Engineer: The target is a DUF1289 domain-containing protein from Halomonadaceae: MRGPVTSPCVGVCSTSVGDTVCRGCQRHLAEIRDWPGYDEVQRAGRMHELDALRERVAGEFLRVTDAARLEAQLQRYRIRYRADQPALSRAVELLRVGRRHIQELSRYGLAAVGEGAELSCERLHEHITLRLLQAAEHRRLSVDDQQ

The starting design is a 70-residue minibinder: SLRRKQAEFIRLFREYYRREKAKNPGFEPDSRVFHRAARRFNERFARKNGIEVSEANDFMQLFIFQEAAQ

Folding the sequences together gives this model.
Amino acid sequence: MRGPVTSPCVGVCSTSVGDTVCRGCQRHLAEIRDWPGYDEVQRAGRMHELDALRERVAGEFLRVTDAARLEAQLQRYRIRYRADQPALSRAVELLRVGRRHIQELSRYGLAAVGEGAELSCERLHEHITLRLLQAAEHRRLSVDDQQ
Amino acid sequence: SLRRKQAEFIRLFREYYRREKAKNPGFEPDSRVFHRAARRFNERFARKNGIEVSEANDFMQLFIFQEAAQ
């Protein structure tokens, strides 16, 4: 693996005017601005916080039913992930990439649960993204209070 | 340093953005034409400066946030 800590950015991230967090990576402006100056411990700590946030949010819609199958699909689609990244956090990116192509979540080691029941993969991604933005904004306010 | 490259990226892309927007008012951060140009700019900048593409993507995200704040 190249680089000390893989940026979760998957390309040019789209944001709406007035957004304070990235839709793709859930980092806020100050984190992205200051990232070049963080040491490896700071970057790793922030990545763990984002993983926990993703697990919490995605877990309201999805459950990992087969981690090996999920792993195989991530590799098949060449989706980057960290070795220490939790399966549900990895699944968020898989859903984003495959939202228009995935017909059966079970083939990807996933099942829709709770609020995700009866939703298409595209709708699942839309709902999860909105909740991630809300959770990331809440996190941003908590981090700013410590500064 | 990466901080210096961040500042240089922002300066260069801001000039590029202003020129492209003058030609096409629809050149906005949420447009497809912007995303394609930004991706190419990020890849080129990363290659020329010996940094990872993900690092250039972060610089682009910073630009987008700054533009949204105006």

Where do they meet?

Analyst: The site spans helical target residues, including L29, I32, R33 and P36, and nearby loops. On binder helix 3, F65 lies against target T15, T20, V21, C22, L29 and I32. Binder Q61 touches target C22 and I32, L62 rests on target R33, and D58 forms a hydrogen bond to target S7 and a salt bridge to target R27. On helix 1, L2 meets target P36 and Q6 hydrogen-bonds to the backbone of target R33. On helix 2, H35 touches target V12.

Every structure and binding outcome here comes from computation, not experiment. Each round makes swaps in the best binder so far, the parent sequence, and is judged against it.

Engineer: What happens to affinity when R3->P and N57->G are introduced?

Analyst: Predicted affinity falls. R3, on helix 1, grazes target P36 and G37, and N57, on helix 3, grazes target C9. The variant has no reliable pose. Proline and glycine both tend to destabilize helices, so either could be responsible. The parent stays.

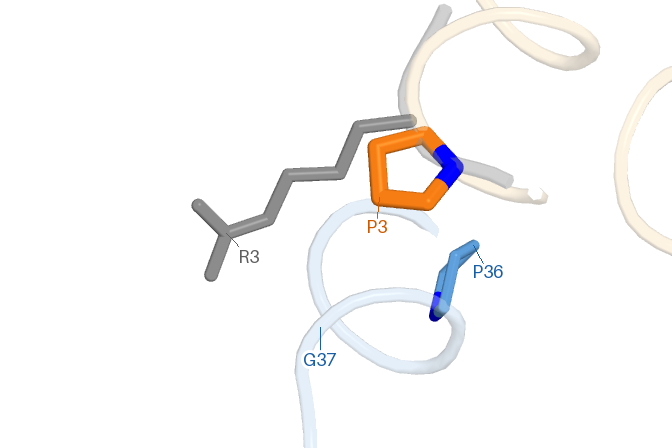
R3->P beside target P36 and G37, with the old side chain gray, the new one orange and target residues blue. These views use one predicted model apiece and draw its polar contacts as dashes; the description keeps to bonds found in a majority of the models.

Engineer: How do R3->L, R39->E and Q61->L look for binding?

Analyst: Unremarkable, with predicted binding about unchanged. L3 settles against target P36 and G37, while L61 adds target C9 and T15 to the glutamine's contacts. Position 39, on helix 2, has no lasting contact either way. The extra packing brings no net benefit, and the parent stays.

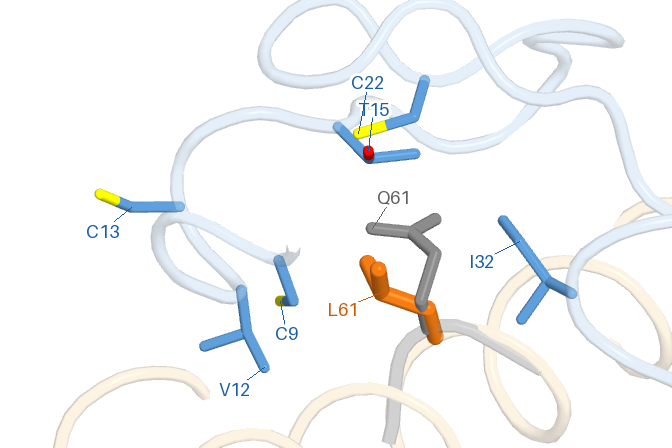
Q61->L with target C9, V12, C13, T15, C22 and I32.

Engineer: Does S54->D make the binder stickier?

Analyst: No, it is predicted to be less sticky. S54, on helix 3, only brushes target S7, and with aspartate no dependable pose emerges. The contacts don't explain the loss, and the swap is dropped.

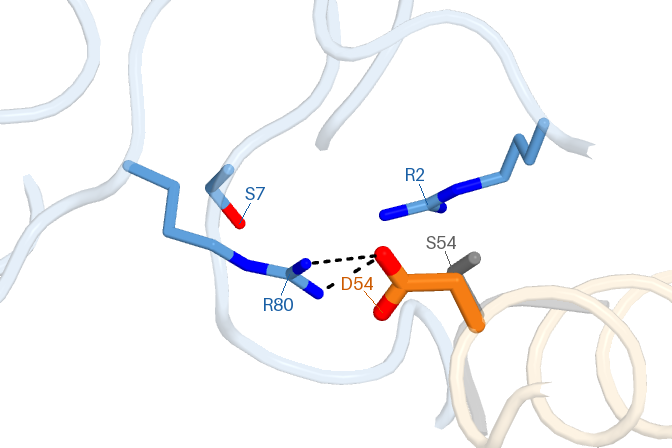
S54->D near target R2, S7 and R80.

Engineer: Might a variant with S54->D, L62->V and F65->M be expected to bind more poorly?

Analyst: No, it should bind better. D54 now forms a salt bridge with target R80. V62 touches target L29 and I32 as well as R33, and M65 keeps target T15, T20, V21 and L29 while giving up C22 and I32. Binder D58 also gains target I32, Q66 gains target L29, and P29 gains target V17.

Smaller side chains may let helix 3 seat more comfortably. No single swap can take the credit, but aspartate's effect evidently depends on its neighbors. All three enter the parent sequence.

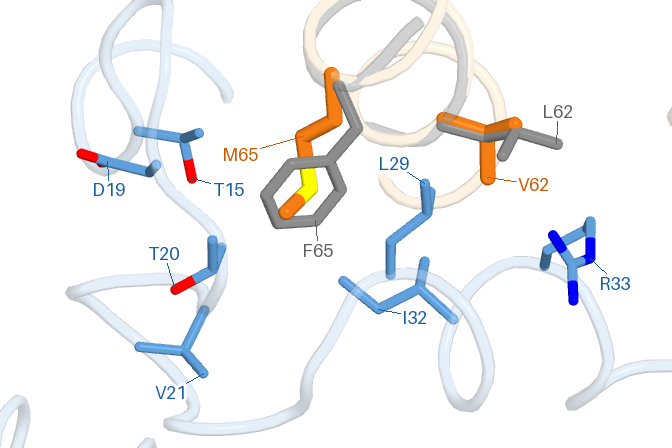
F65->M and L62->V with target T15, D19, T20, V21, L29, I32 and R33.

Engineer: Explain what Q61->L does to binding on its own.

Analyst: It severely impairs predicted binding. In this parent, Q61 hydrogen-bonds to target T15 and touches I32. Leucine contacts target C9, C22 and I32 but cannot make that bond, and binder P29 and N57 lose target V17 and C9. A polar tip seems useful here, although leucine was tolerated earlier among different swaps. Q61 stays.

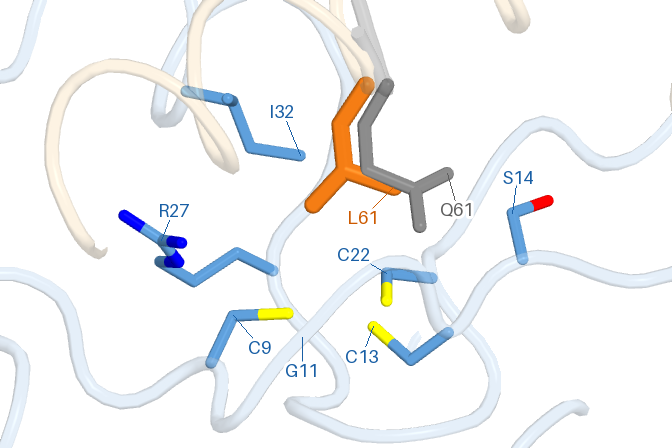
Q61->L amid target C9, G11, C13, S14, C22, R27 and I32.

Engineer: Does L2->F improve binding, or is it a liability?

Analyst: It improves predicted binding. Leucine touches only target P36, whereas phenylalanine covers G37 too, and binder R3 gains a salt bridge to target D34. Proline and glycine offer a shallow surface that plausibly suits a flat ring. F2 joins the parent.

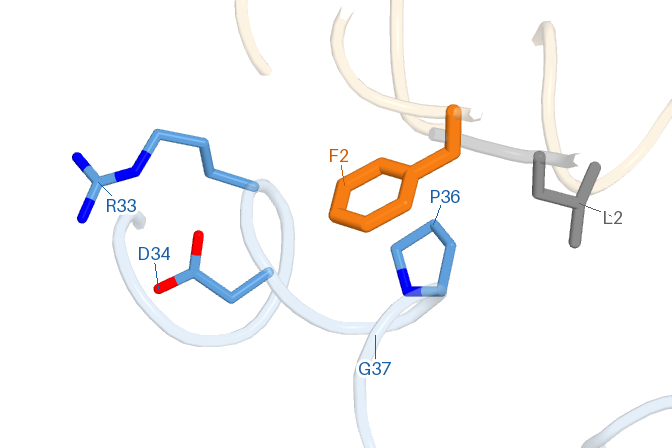
L2->F beside target R33, D34, P36 and G37.

Engineer: What happens to affinity with R3->G, E55->K and Q61->K?

Analyst: Predicted affinity falls sharply, and no credible pose remains. Glycine removes the side chain that pairs with target D34. On helix 3, lysines replace E55, which lies against target P36, and Q61, which lies against target I32. Added positive charge may suit an arginine-bearing site poorly, but the effects can't be separated. None is kept.

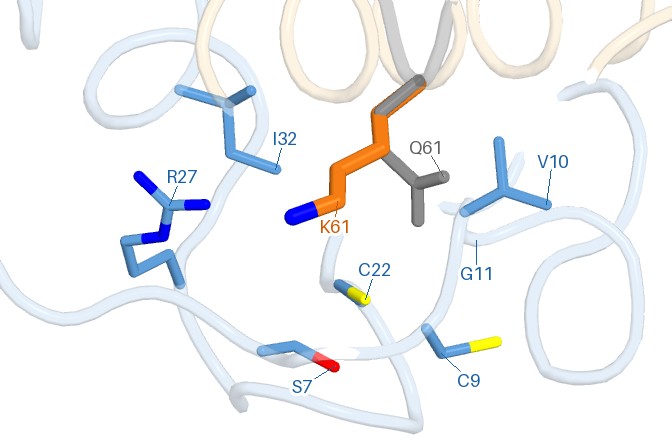
Q61->K, laid onto the parent's pose, with target S7, C9, V10, G11, C22, R27 and I32.

Engineer: How does M65->F look for binding?

Analyst: Poor; modelled binding deteriorates badly. Phenylalanine keeps methionine's contacts with target T20, V21 and L29 and adds D19, C22 and I32. However, binder Q66 loses target L29 and P29 loses target V17. The rigid ring probably disturbs a fit that flexible methionine allows, even while touching more residues. M65 stays.

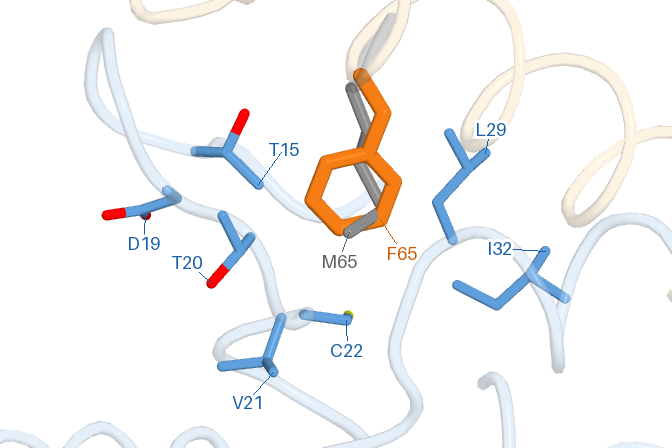
M65->F with target T15, D19, T20, V21, C22, L29 and I32.

Engineer: Do E67->K and A68->N make the binder stickier?

Analyst: Yes, stickier, by prediction. Both sit near the end of helix 3. Position 67 has no stable contact before or after, and position 68 goes from skimming target V17 to skimming D19. Binder P29 loses target V17. These contacts don't explain the gain, though a more positive helix end might suit target D19 nearby. Both swaps carry forward.

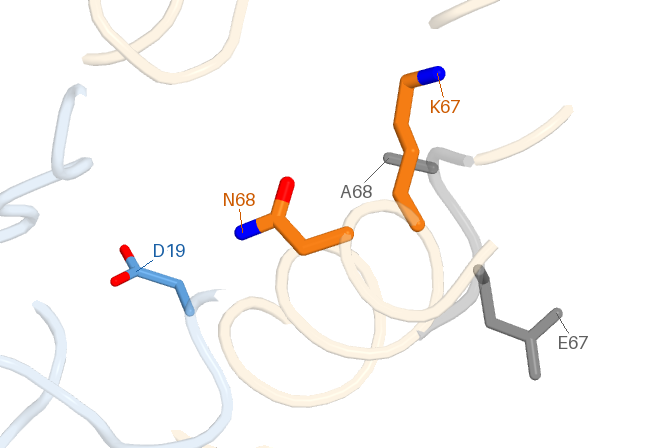
A68->N and E67->K with target D19, the old binder laid onto the new pose.

Engineer: Might the F2->L, M65->Y variant be expected to bind more poorly?

Analyst: Yes, much poorer binding is expected. L2 gives up target G37. Y65 hydrogen-bonds to the backbone of target V21 and touches D19 and L29, but loses methionine's packing against target T20, H28 and I32. The pose shifts, separating binder R3 from target D34 and Q66 from target L29. Leucine at 2 and a ring at 65 each fared worse before, so both may contribute. The parent stands.

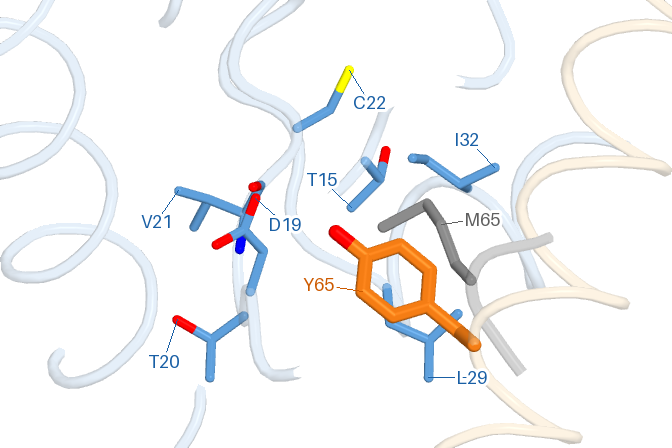
M65->Y with target T15, D19, T20, V21, C22, L29 and I32.

Engineer: Explain what E15->A, H35->K and E52->D do to binding.

Analyst: They greatly impair predicted binding, leaving no trustworthy pose. E15 on helix 1 and E52 in a loop make no regular target contact, and H35 only grazes target C13. Such sparse contacts can't identify a cause. The swaps are discarded.

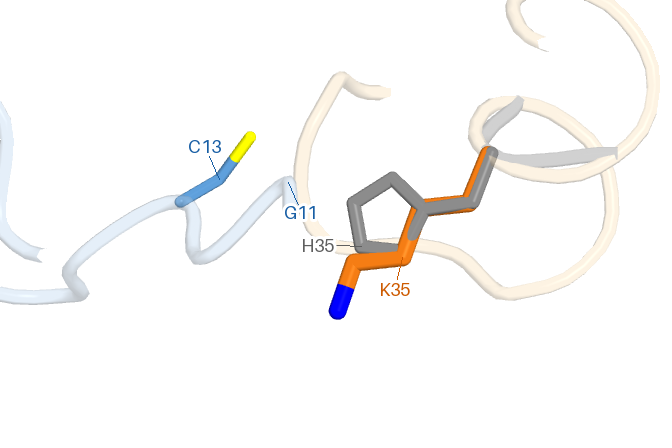
H35->K, laid onto the parent's pose, near target G11 and C13.

Engineer: Do A7->K and E52->D improve binding, or are they a liability?

Analyst: Neither; they are predicted to be about neutral. Position 7, on helix 1, and position 52 stay clear of the target, while binder Q6 picks up packing against target R33. Both positions appear to tolerate these changes. The parent is retained.

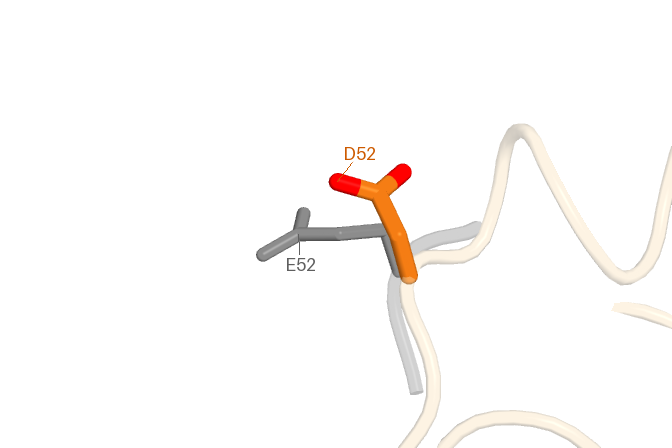
E52->D, with no target residue close enough to draw.

Engineer: What happens to affinity with H35->K and E52->D?

Analyst: Predicted affinity drops steeply. The slight touch between binder H35 and target C13 disappears, position 52 still makes no contact, and the binder takes a different pose. Since E52->D was tolerated alongside A7->K, suspicion falls on K35. Neither swap is kept.

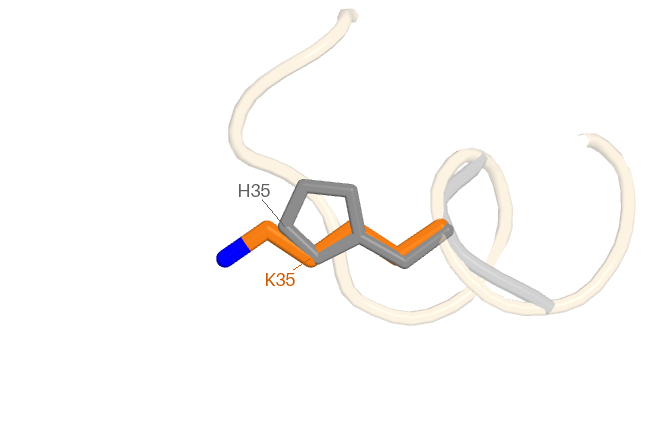
H35->K, with the old binder laid onto the new pose and no target residue close enough to draw.

Engineer: How do F2->Y, D54->L and N68->D look for binding?

Analyst: Poor, with a large predicted loss. Y2 still covers target P36 and G37, but L54 cannot form the salt bridge to target R80, and binder R3 loses its bridge to target D34. D68 no longer reaches target D19, perhaps through repulsion. Binder Q6 and P29 gain packing without making up the difference. The missing charge pairs are a plausible cause, and the parent stays.

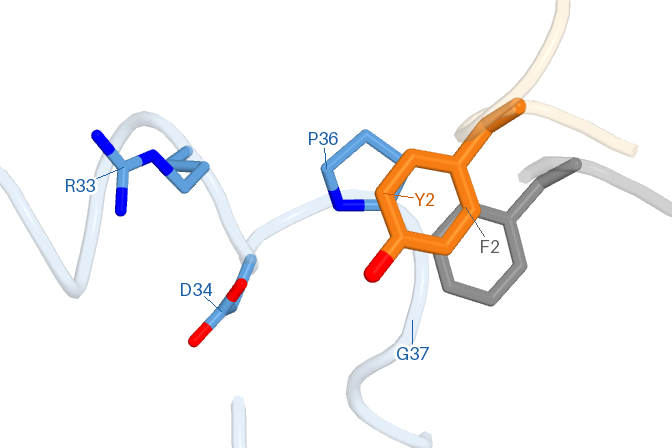
F2->Y beside target R33, D34, P36 and G37.

Engineer: Do R3->W, V62->I and N68->K make the binder stickier?

Analyst: No, far less sticky in the prediction, with no convincing pose. Tryptophan removes R3's like-charge encounter with target R33, but also its bridge to target D34. Isoleucine adds bulk where valine fits against target L29, I32 and R33, and lysine replaces a faint contact with target D19. The blame can't be divided, and all three are dropped.

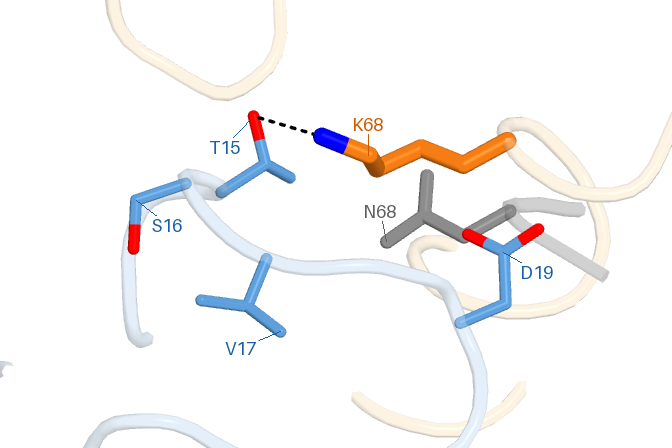
N68->K near target T15, S16, V17 and D19.

Engineer: Might H35->K alone be expected to weaken binding?

Analyst: Yes, much weaker binding is expected, and the pose becomes unreliable. This swap is therefore enough by itself to do the harm. Histidine's slight contact with target C13 hardly explains that, though a long, charged side chain may be unwelcome beside this loop. H35 stays.

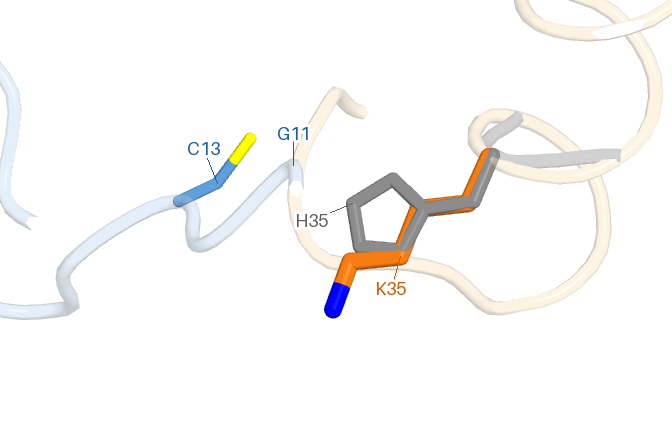
H35->K, laid onto the parent's pose, beside target G11 and C13.

Engineer: Explain what F2->L, D58->E and V62->T do to binding.

Analyst: They strongly impair predicted binding, and no pose is dependable. L2 removes the ring from target P36 and G37. Glutamate keeps the charge but lengthens a side chain that pairs with target R27 and touches I32. Threonine puts a hydroxyl where valine meets target L29 and I32. Any of these could matter, and the parent is unchanged.

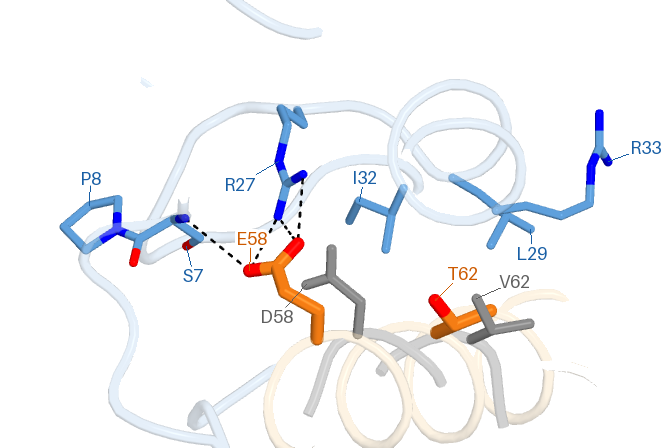
D58->E and V62->T with target S7, P8, R27, L29, I32 and R33.

Engineer: Do F2->M, P29->S and D58->I improve binding, or are they a liability?

Analyst: They are a serious predicted liability, again without a reliable pose. Isoleucine cannot pair with target R27, and methionine lacks the flat face that covers target P36 and G37. Binder P29 has no persistent contact here, though serine could loosen its loop. No one swap is isolated, and none is kept.

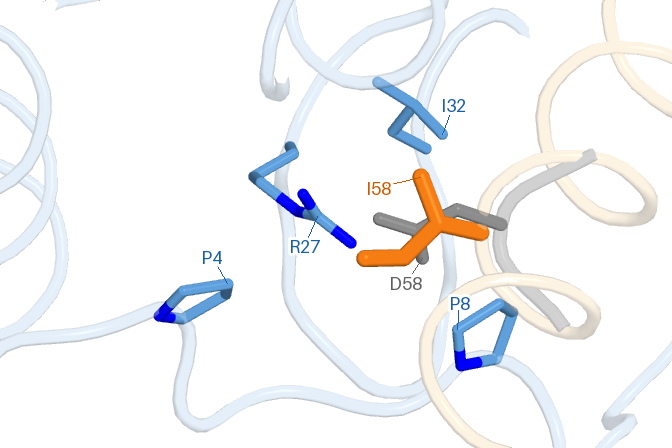
D58->I, laid onto the parent's pose, with target P4, P8, R27 and I32.

Engineer: Which design comes out best overall?

Analyst: The one carrying L2->F, S54->D, L62->V, F65->M, E67->K and A68->N. It is predicted to bind far better than the starting design, with a confidently modelled interface.

Its sequence is: SFRRKQAEFIRLFREYYRREKAKNPGFEPDSRVFHRAARRFNERFARKNGIEVDEANDFMQVFIMQKNAQ

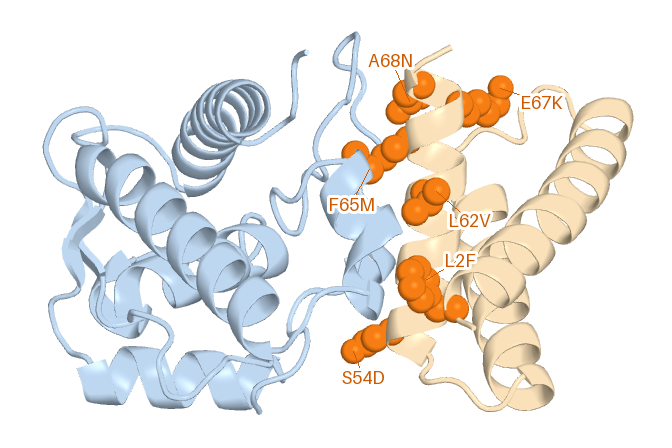
The final complex, with the target pale blue, the binder pale orange and side chains that differ from the start as orange spheres.

Engineer: So what does this target want from a binder?

Analyst: The predictions favor modestly sized nonpolar side chains on helix 3: valine at 62 against target L29, I32 and R33, and flexible methionine at 65 against target T20, V21, H28, L29 and I32. Polar N57, Q61 and Q66 rest on target C9, I32 and L29, respectively. Aspartate at 58 pairs with target R27, and aspartate at 54 with target R80, though the latter appears only in company with V62 and M65.

On helix 1, they favor phenylalanine at 2 over target P36 and G37, arginine at 3 for target D34, and Q6 bonding to the backbone of target R33. K67 and N68 are favored as a pair, for unclear reasons.

In this setting, the predictions argue against lysine at 35, leucine at 61 and an aromatic ring at 65. Less certainly, since those swaps came in groups, they disfavor removing the salt bridges or putting proline or glycine into the contacting helices.